# Shaping a minibinder against a Hymenobacter response regulator

The target was a response regulator receiver protein from Hymenobacter, possibly just one domain of it: MELLLIEDNEHKSLRIQEFLNNALKNTKVTTASSVQAGLQKIRASAPDLILLDMSLPAFTYTNNDNGFQHSSYAGKDILEYLDSFEINIPVIVITAFTTFGEQKNALTLEELDSVFVKDYPEYYIGSVWYSSLEDGWKSKLLTLINSTQRENN

The starting design was a 65-residue helical minibinder: SMSEAERVRRMVAKAEEFVEELKAMPKVSEETKRILSEQLERLKAGEGEVIESLFIAILAEKRAA

Predicted starting complex, target first:
């Protein structure tokens, strides 16, 4: 099984990778740190599953890129790409954020889940709240990953 | 299952639909319309790596509109 982890925070990425390498057998984890890099890997080698952070830069850092174009919702572009081009890859969101978007229109994680179930029903599996201070995300993530394995059989 | 060539043709066709939609929008500048058309032609000529940056640009224009 090939997992693509789209995550720009190095500490979160390594902690997730370490968990997956210990918990899953016959699994290769590849990474991308931006929306564009994630899309390039999807096109080049379609993974079996995507683990997706919502707060991402559009592009990988370059000389004059200051990285300030993060959005708490940029990960949605991955789902929109899959839907627009009918690329059937399941997506699990794993995020440290509890609010998404800006101002009075910010979504909670529960609201985000409801929107993605409605808008991307063929791709979106579920969301996991991540915290560096605890390990509760590990069992929730593994439960969602295992749910995609039964559907693929 | 769908062949790789068929997937590419479908992706190019959908990208063309998105670019034509944006070109019909008054709020999209003429410079942007020209750039999107140029990237679409590169994609149609076989430069497959253009699709990701083209799609990101399409979404950015849709949000600004």

The site lay mostly on the target's helices. V35, L39, Y81 and F85 offered nonpolar surface, with Q36, Q40 and R43 along one stretch and D77, E80 and S84 along another. All the structures and outcomes here came from computation, and none from experiment.

The binder's third helix made most of the starting contacts, packing I51, E52, F55, I56 and L59 against the site. Its E52 formed a salt bridge with target R43, and its R63 with target D77. From the first helix, R10, M11, K14 and F18 met the target around S84, F85 and E86.

Each variant was built on and compared with the best design so far, called the template.

## The middle of the third helix

The predicted effect of E49L and I56E on binding was strongly negative. Binder E49 had only grazed target R43, whereas I56 had rested on target V35, Q36, L39 and F59. The variant had no reliable pose. Placing a charge against that largely nonpolar patch was the likelier problem, though the two mutations were not separated.

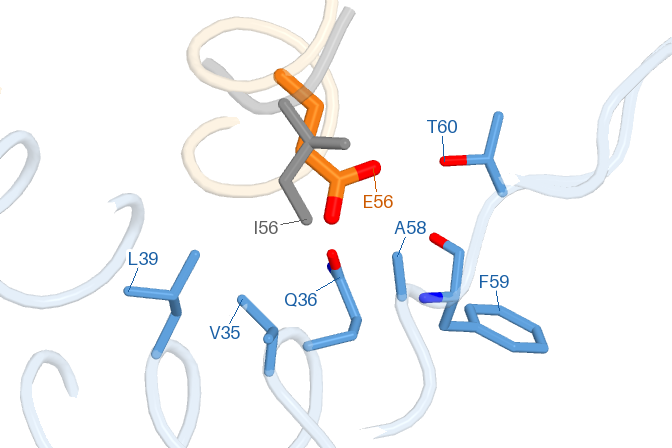
I56E beside target V35, Q36, L39 and F59, with the old side chain in gray, the new one in orange and target residues in blue. Here and below, any dashes link polar atoms that lie close in one sampled model; the description keeps to bonds found in a majority of the models.

Bottom line on E49D with F55Y: poorer predicted binding. Binder F55 had sat against target E80, Y81, S84 and F85, and the variant could not be placed with confidence. Tyrosine adds a hydroxyl that may have lacked room or a partner there, although shortening the peripheral E49 could also have mattered.

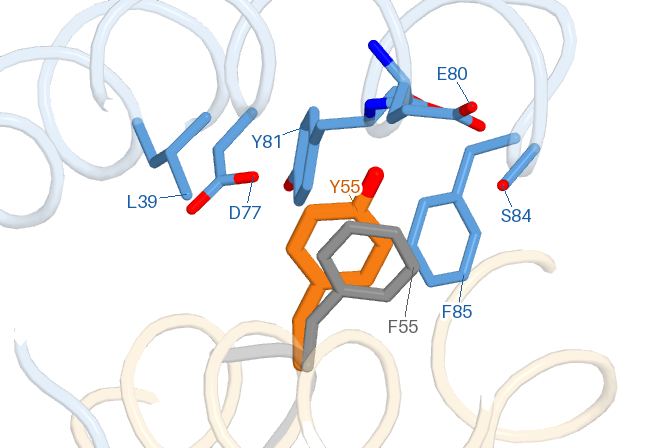
F55Y with target E80, Y81, S84 and F85.

For the variant pairing M25L with F55Y, the computed verdict was an impaired binder. M25 lay in a binder loop with no lasting hold on the target, and again no dependable pose emerged. Two setbacks sharing F55Y pointed toward the tyrosine, without isolating it.

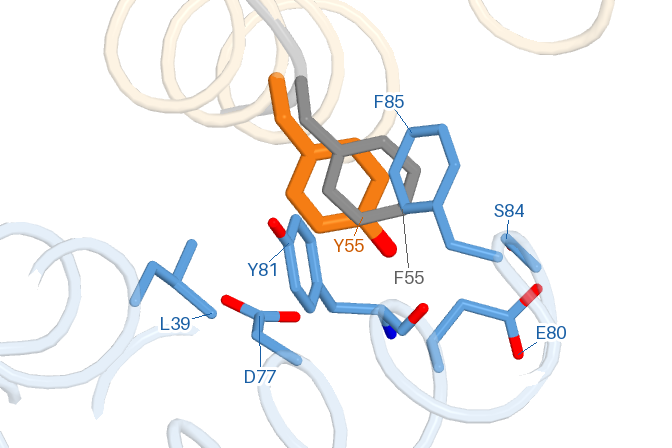
F55Y, from the variant with M25L, among target E80, Y81, S84 and F85.

The modelled effect of F55M on binding was negative. Methionine kept the position nonpolar, yet the pose became uncertain. Together with the tyrosine variants, this suggested that the surface around target Y81 and F85 suited a flat, rigid ring with no polar tip.

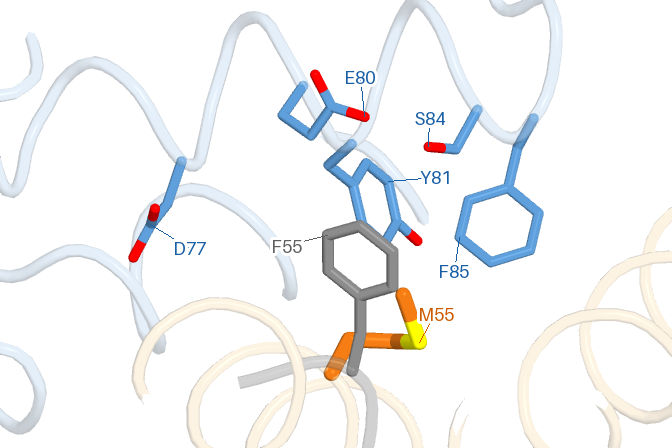
F55M beside target E80, Y81, S84 and F85.

Bottom line on I51T: much poorer predicted binding. The binder's isoleucine had leaned on target R43 and F85, and with threonine there was no convincing pose. Threonine is branched like isoleucine but smaller and polar, so it probably covered the F85 ring less well.

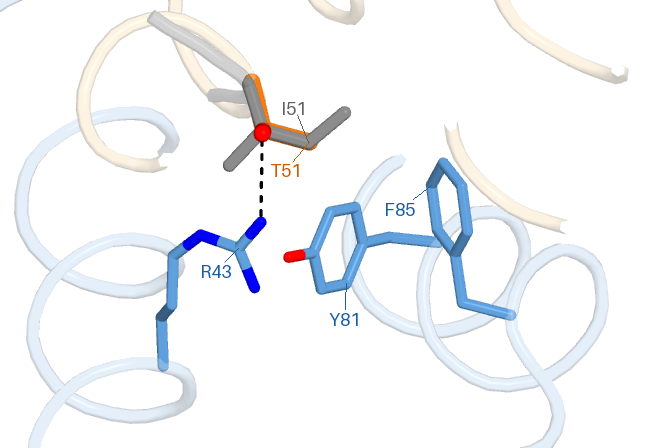
I51T with target R43, Y81 and F85.

The verdict on the I56L variant was an improved binder, by prediction. Leucine kept the contacts with target V35, Q36 and L39, and traded F59 for D77. Moving the branch one carbon outward may have fitted the patch better, and leucine also tends to favor helices more than isoleucine does. This variant became the template.

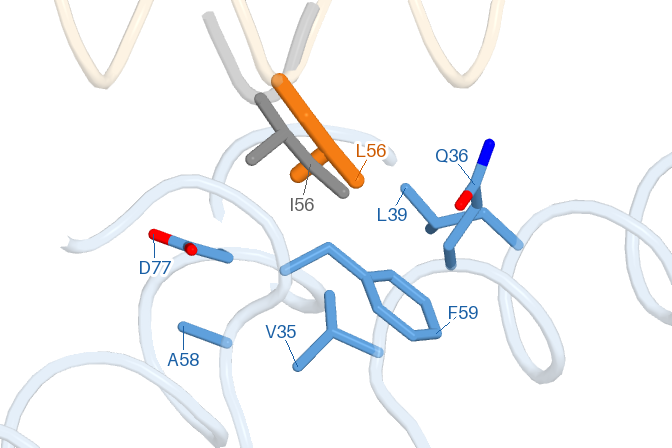
I56L among target V35, Q36, L39, F59 and D77.

## The surface around target R43 and F85

The computed effect of G48P and I51L on binding was positive. Binder G48 had hardly reached target R43, but P48 formed a backbone hydrogen bond with it. L51 lay against target F85 as the isoleucine had, and binder E52 gained a hydrogen bond to target Y81. Proline may have steadied the start of the helix, though the credit belonged to the pair. Both mutations were carried forward.

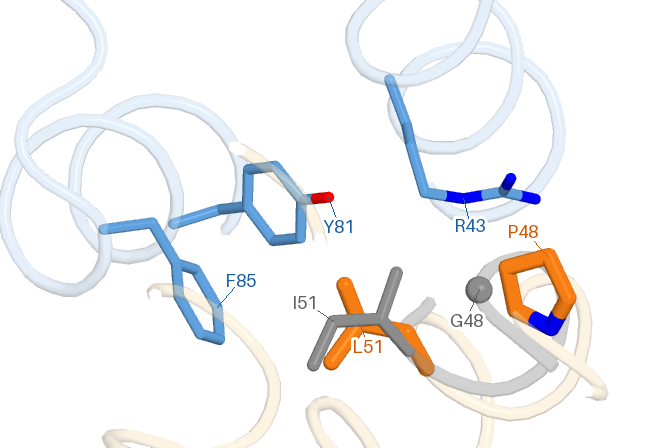
G48P and I51L with target R43, Y81 and F85.

Bottom line on R10N with E52Y: far poorer predicted binding, and no trustworthy pose. Binder R10 had no persistent target contact in this template. E52, by contrast, had packed against target L39, Q40 and R43, paired with the charge of R43 and hydrogen bonded to Y81. A bulky, neutral tyrosine could not supply that salt bridge, which made it the main suspect.

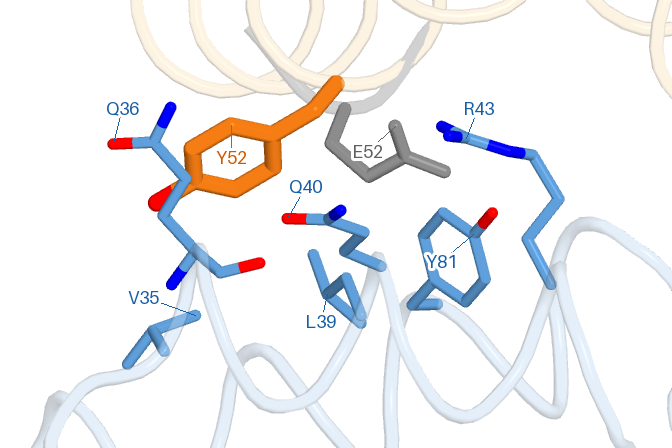
E52Y beside target L39, Q40, R43 and Y81.

For K14Y, the predicted verdict was an impaired binder. The lysine had laid its chain on target F85 and formed a salt bridge with E86, while tyrosine held no stable contact. The pose shifted: binder L51 picked up target Y81, but M11 lost it, and F18 left target S84 and F85. A long, flexible, positive side chain seemed to suit this edge better than a ring.

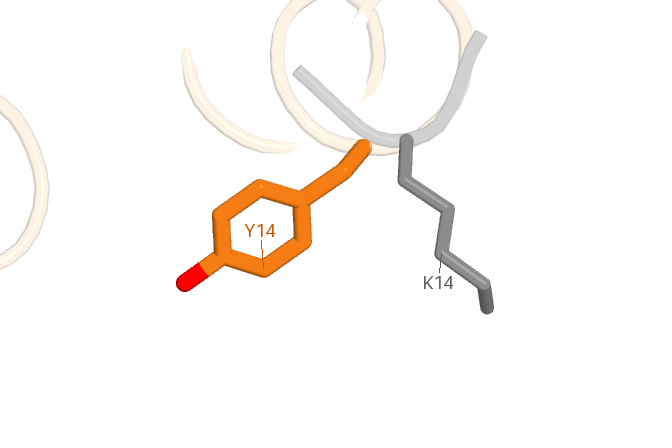
K14Y, with the old binder laid onto the new pose and no target residue near enough to be drawn.

## The patch around target L39 and D77

The predicted effect of binder mutations Q39L and L56A on binding was strongly negative. Position 39, on the second helix, stayed clear of the target either way. Alanine gave up the leucine's packing on target Q36, L39 and D77, and binder L59 lost D77 too. New contacts from binder R7 to target A44 and A46, and from M11 to target R43, evidently did not compensate. Alanine was probably too short to fill the patch.

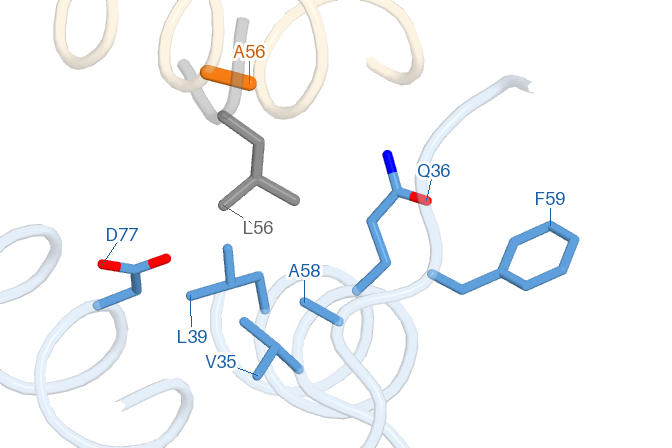
L56A with target V35, Q36, L39 and D77.

Bottom line on L51I with L56E: poorer modelled binding. At binder position 51, contact moved from target F85 to R43. E56 left the leucine's patch for target Y61 and sat close to the like charge of D77. Binder M11 gained target R43, while F55 lost target S84. Repulsion from D77 was a plausible cause, consistent with the earlier glutamate at 56, though neither was tested alone.

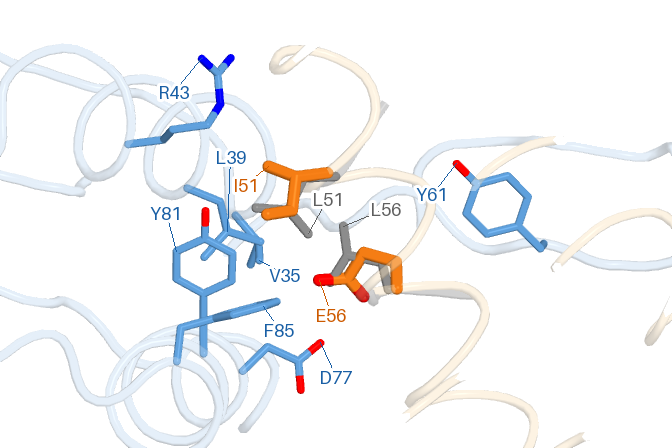
L56E and L51I with target L39, R43, Y61, D77 and F85.

## The rim near target S84, F85 and E86

The verdict on R10N alone was an equivalent binder, as computed, and the template stayed unchanged. Neither arginine nor asparagine kept a regular contact with the target. This strengthened the case that E52Y had caused the earlier large drop.

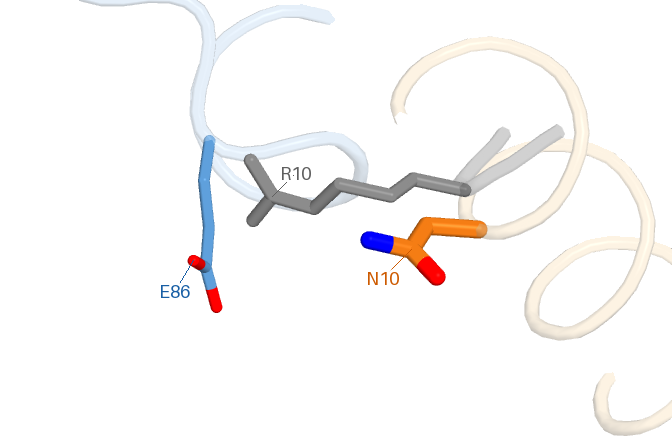
R10N near target E86.

The predicted effect of L51N on binding was strongly negative. Binder L51 had covered target F85, and asparagine left the pose unresolved. As with threonine, a small polar group appeared to be a poor neighbor for that aromatic surface.

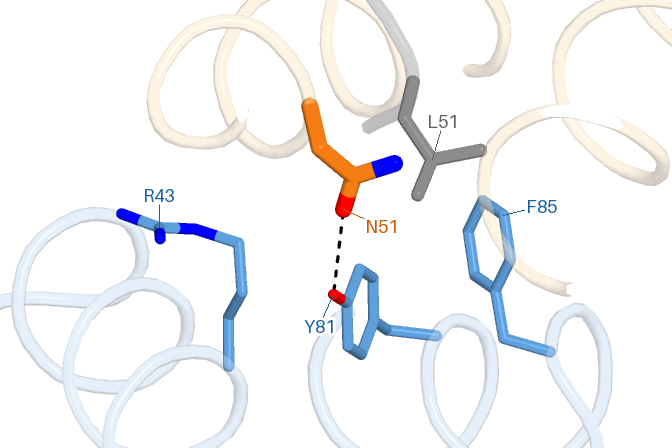
L51N beside target R43, Y81 and F85.

Bottom line on F18Q: poorer predicted binding. The binder's ring had rested against target S84 and F85, whereas glutamine merely brushed S84. The lost packing, or the arrival of a polar amide at this position, may have been responsible.

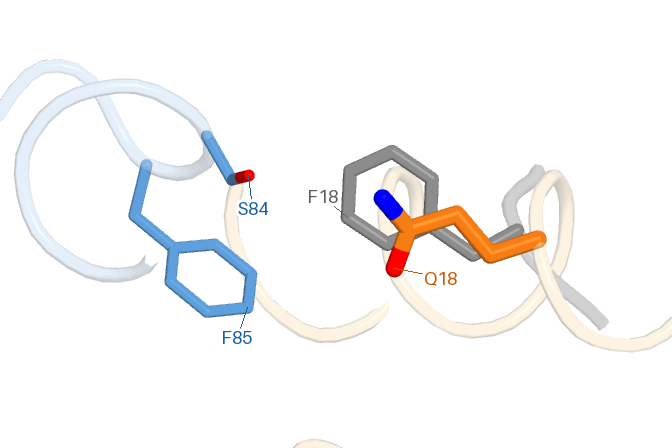
F18Q with target S84 and F85.

## The approach to target R43

For the P48T variant, the modelled verdict was an improved binder. Threonine kept the backbone hydrogen bond to target R43 and also packed against it, while binder E52 added packing on target Y81. The hydrogen bond therefore did not require proline, and the closer fit probably helped. T48 joined the template.

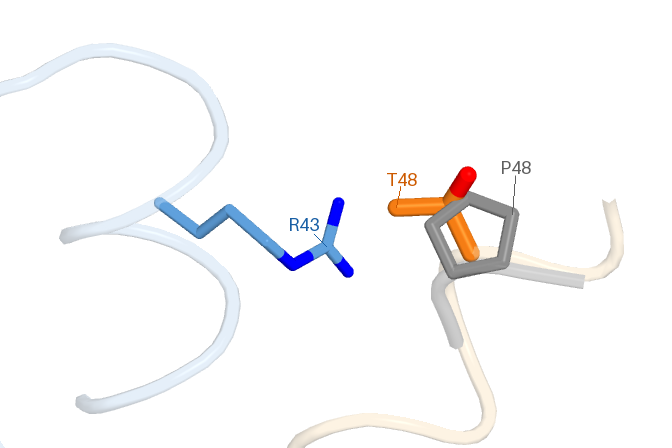
P48T beside target R43.

The computed effect of T48G and E52D on binding was strongly negative. Glycine lost the hydrogen bond and almost all contact with target R43. Aspartate kept the salt bridge to R43 and the hydrogen bond to Y81, but no longer packed on target Q40 or Y81. The charge pair alone was thus not enough, although the loss could not be divided between the mutations.

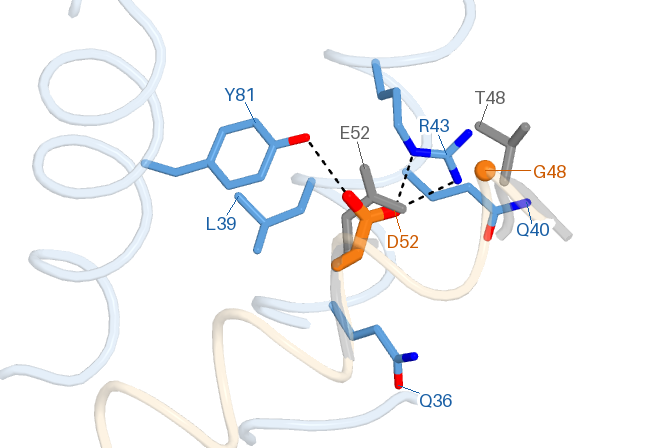
T48G and E52D with target L39, Q40, R43 and Y81.

## The helices on either side of the site

Bottom line on K14H: far poorer predicted binding. Histidine still touched target F85 and added a hydrogen bond to the backbone of S84. It lost the salt bridge to target E86, which binder R10 took over. Lysine had again outperformed a ring, but these modest exchanges did not explain the size of the drop.

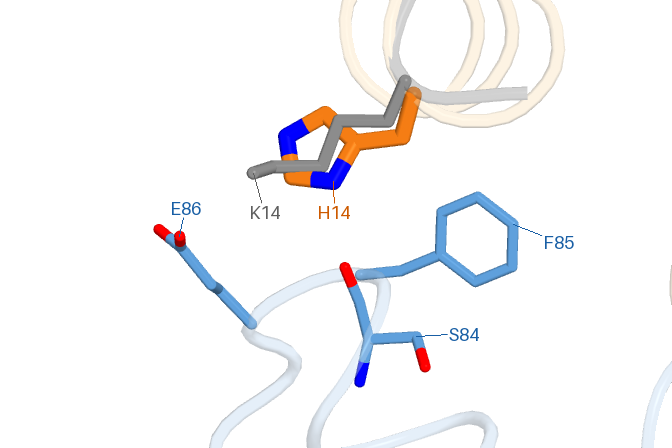
K14H with target S84, F85 and E86.

For F18M with I35R, the predicted verdict was an improved binder. Methionine gave up the ring's contacts with target S84 and F85, and binder L51 also lost F85. Binder position 35, on the second helix, had no steady target contact before or after. The contacts did not account for the gain, but they showed that packing from position 18 was dispensable in this combination. Both mutations entered the template.

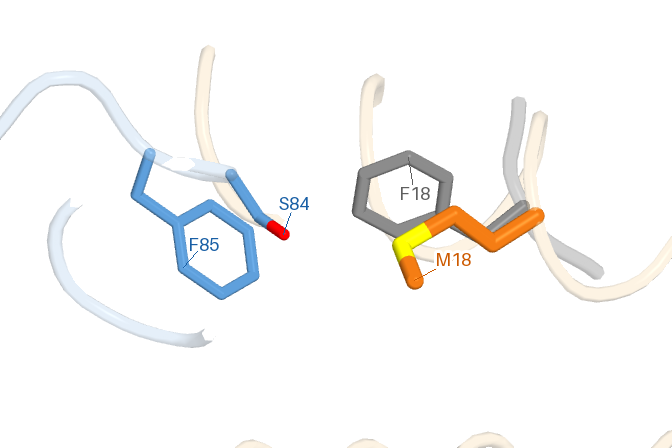
F18M near target S84 and F85.

The predicted effect of S53F and L59N on binding was negative. Binder F53 packed against target Q36, which serine had scarcely reached. N59 swapped the leucine's packing on target D77 and E80 for a hydrogen bond to D77. Binder L51 and L56 gained target F85 and F59 respectively, while F55 lost target S84. An exposed hydrogen bond may have been a poor trade for the leucine's cover, though F53 could have shared the blame.

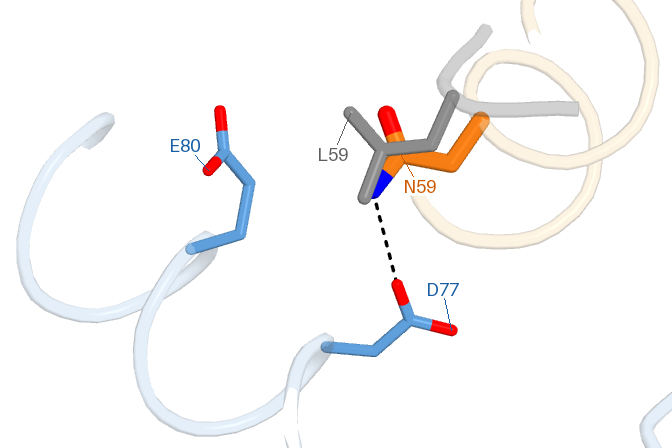
L59N with target D77 and E80.

## What this target wants

The best design overall carried F18M, I35R, G48T, I51L and I56L: SMSEAERVRRMVAKAEEMVEELKAMPKVSEETKRRLSEQLERLKAGETEVLESLFLAILAEKRAA

Its modelled interface was confident, and it was predicted to bind far better than the starting design.

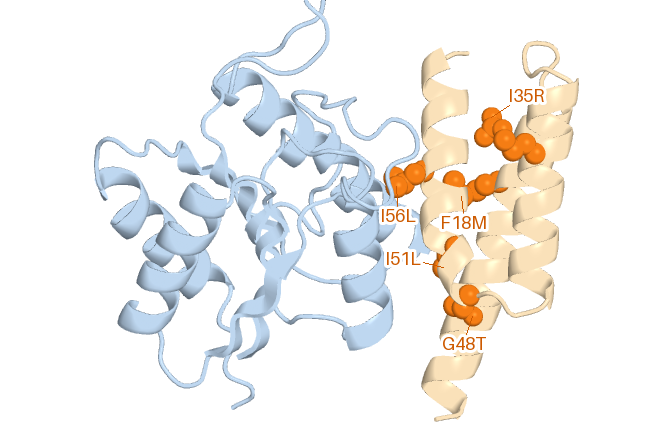
The final complex, with the target in pale blue, the binder in pale orange and side chains that differ from the start as orange spheres.

The predictions favored an interface carried by the binder's third helix. They preferred phenylalanine at 55 against target Y81 and F85, and leucine at 56 over target V35 and L39. Leucine at 59 covered target D77 and E80, with R63 supplying a salt bridge to D77. Around target R43, they favored threonine at 48 and glutamate at 52, which combined charge, hydrogen bonding and packing.

Position 51 did best with a sizable aliphatic side chain, even though its contact with target F85 came and went. On the first helix, M11 and K14 bordered F85, and lysine was preferred at 14 although the final model lacked its salt bridge to E86.

The predictions argued against small polar residues at 51, tyrosine or histidine at 14, glutamine at 18 and methionine at 55. With less certainty, since these came in pairs, they also disfavored tyrosine at 55, glutamate or alanine at 56, asparagine at 59, and replacing or shortening the glutamate at 52.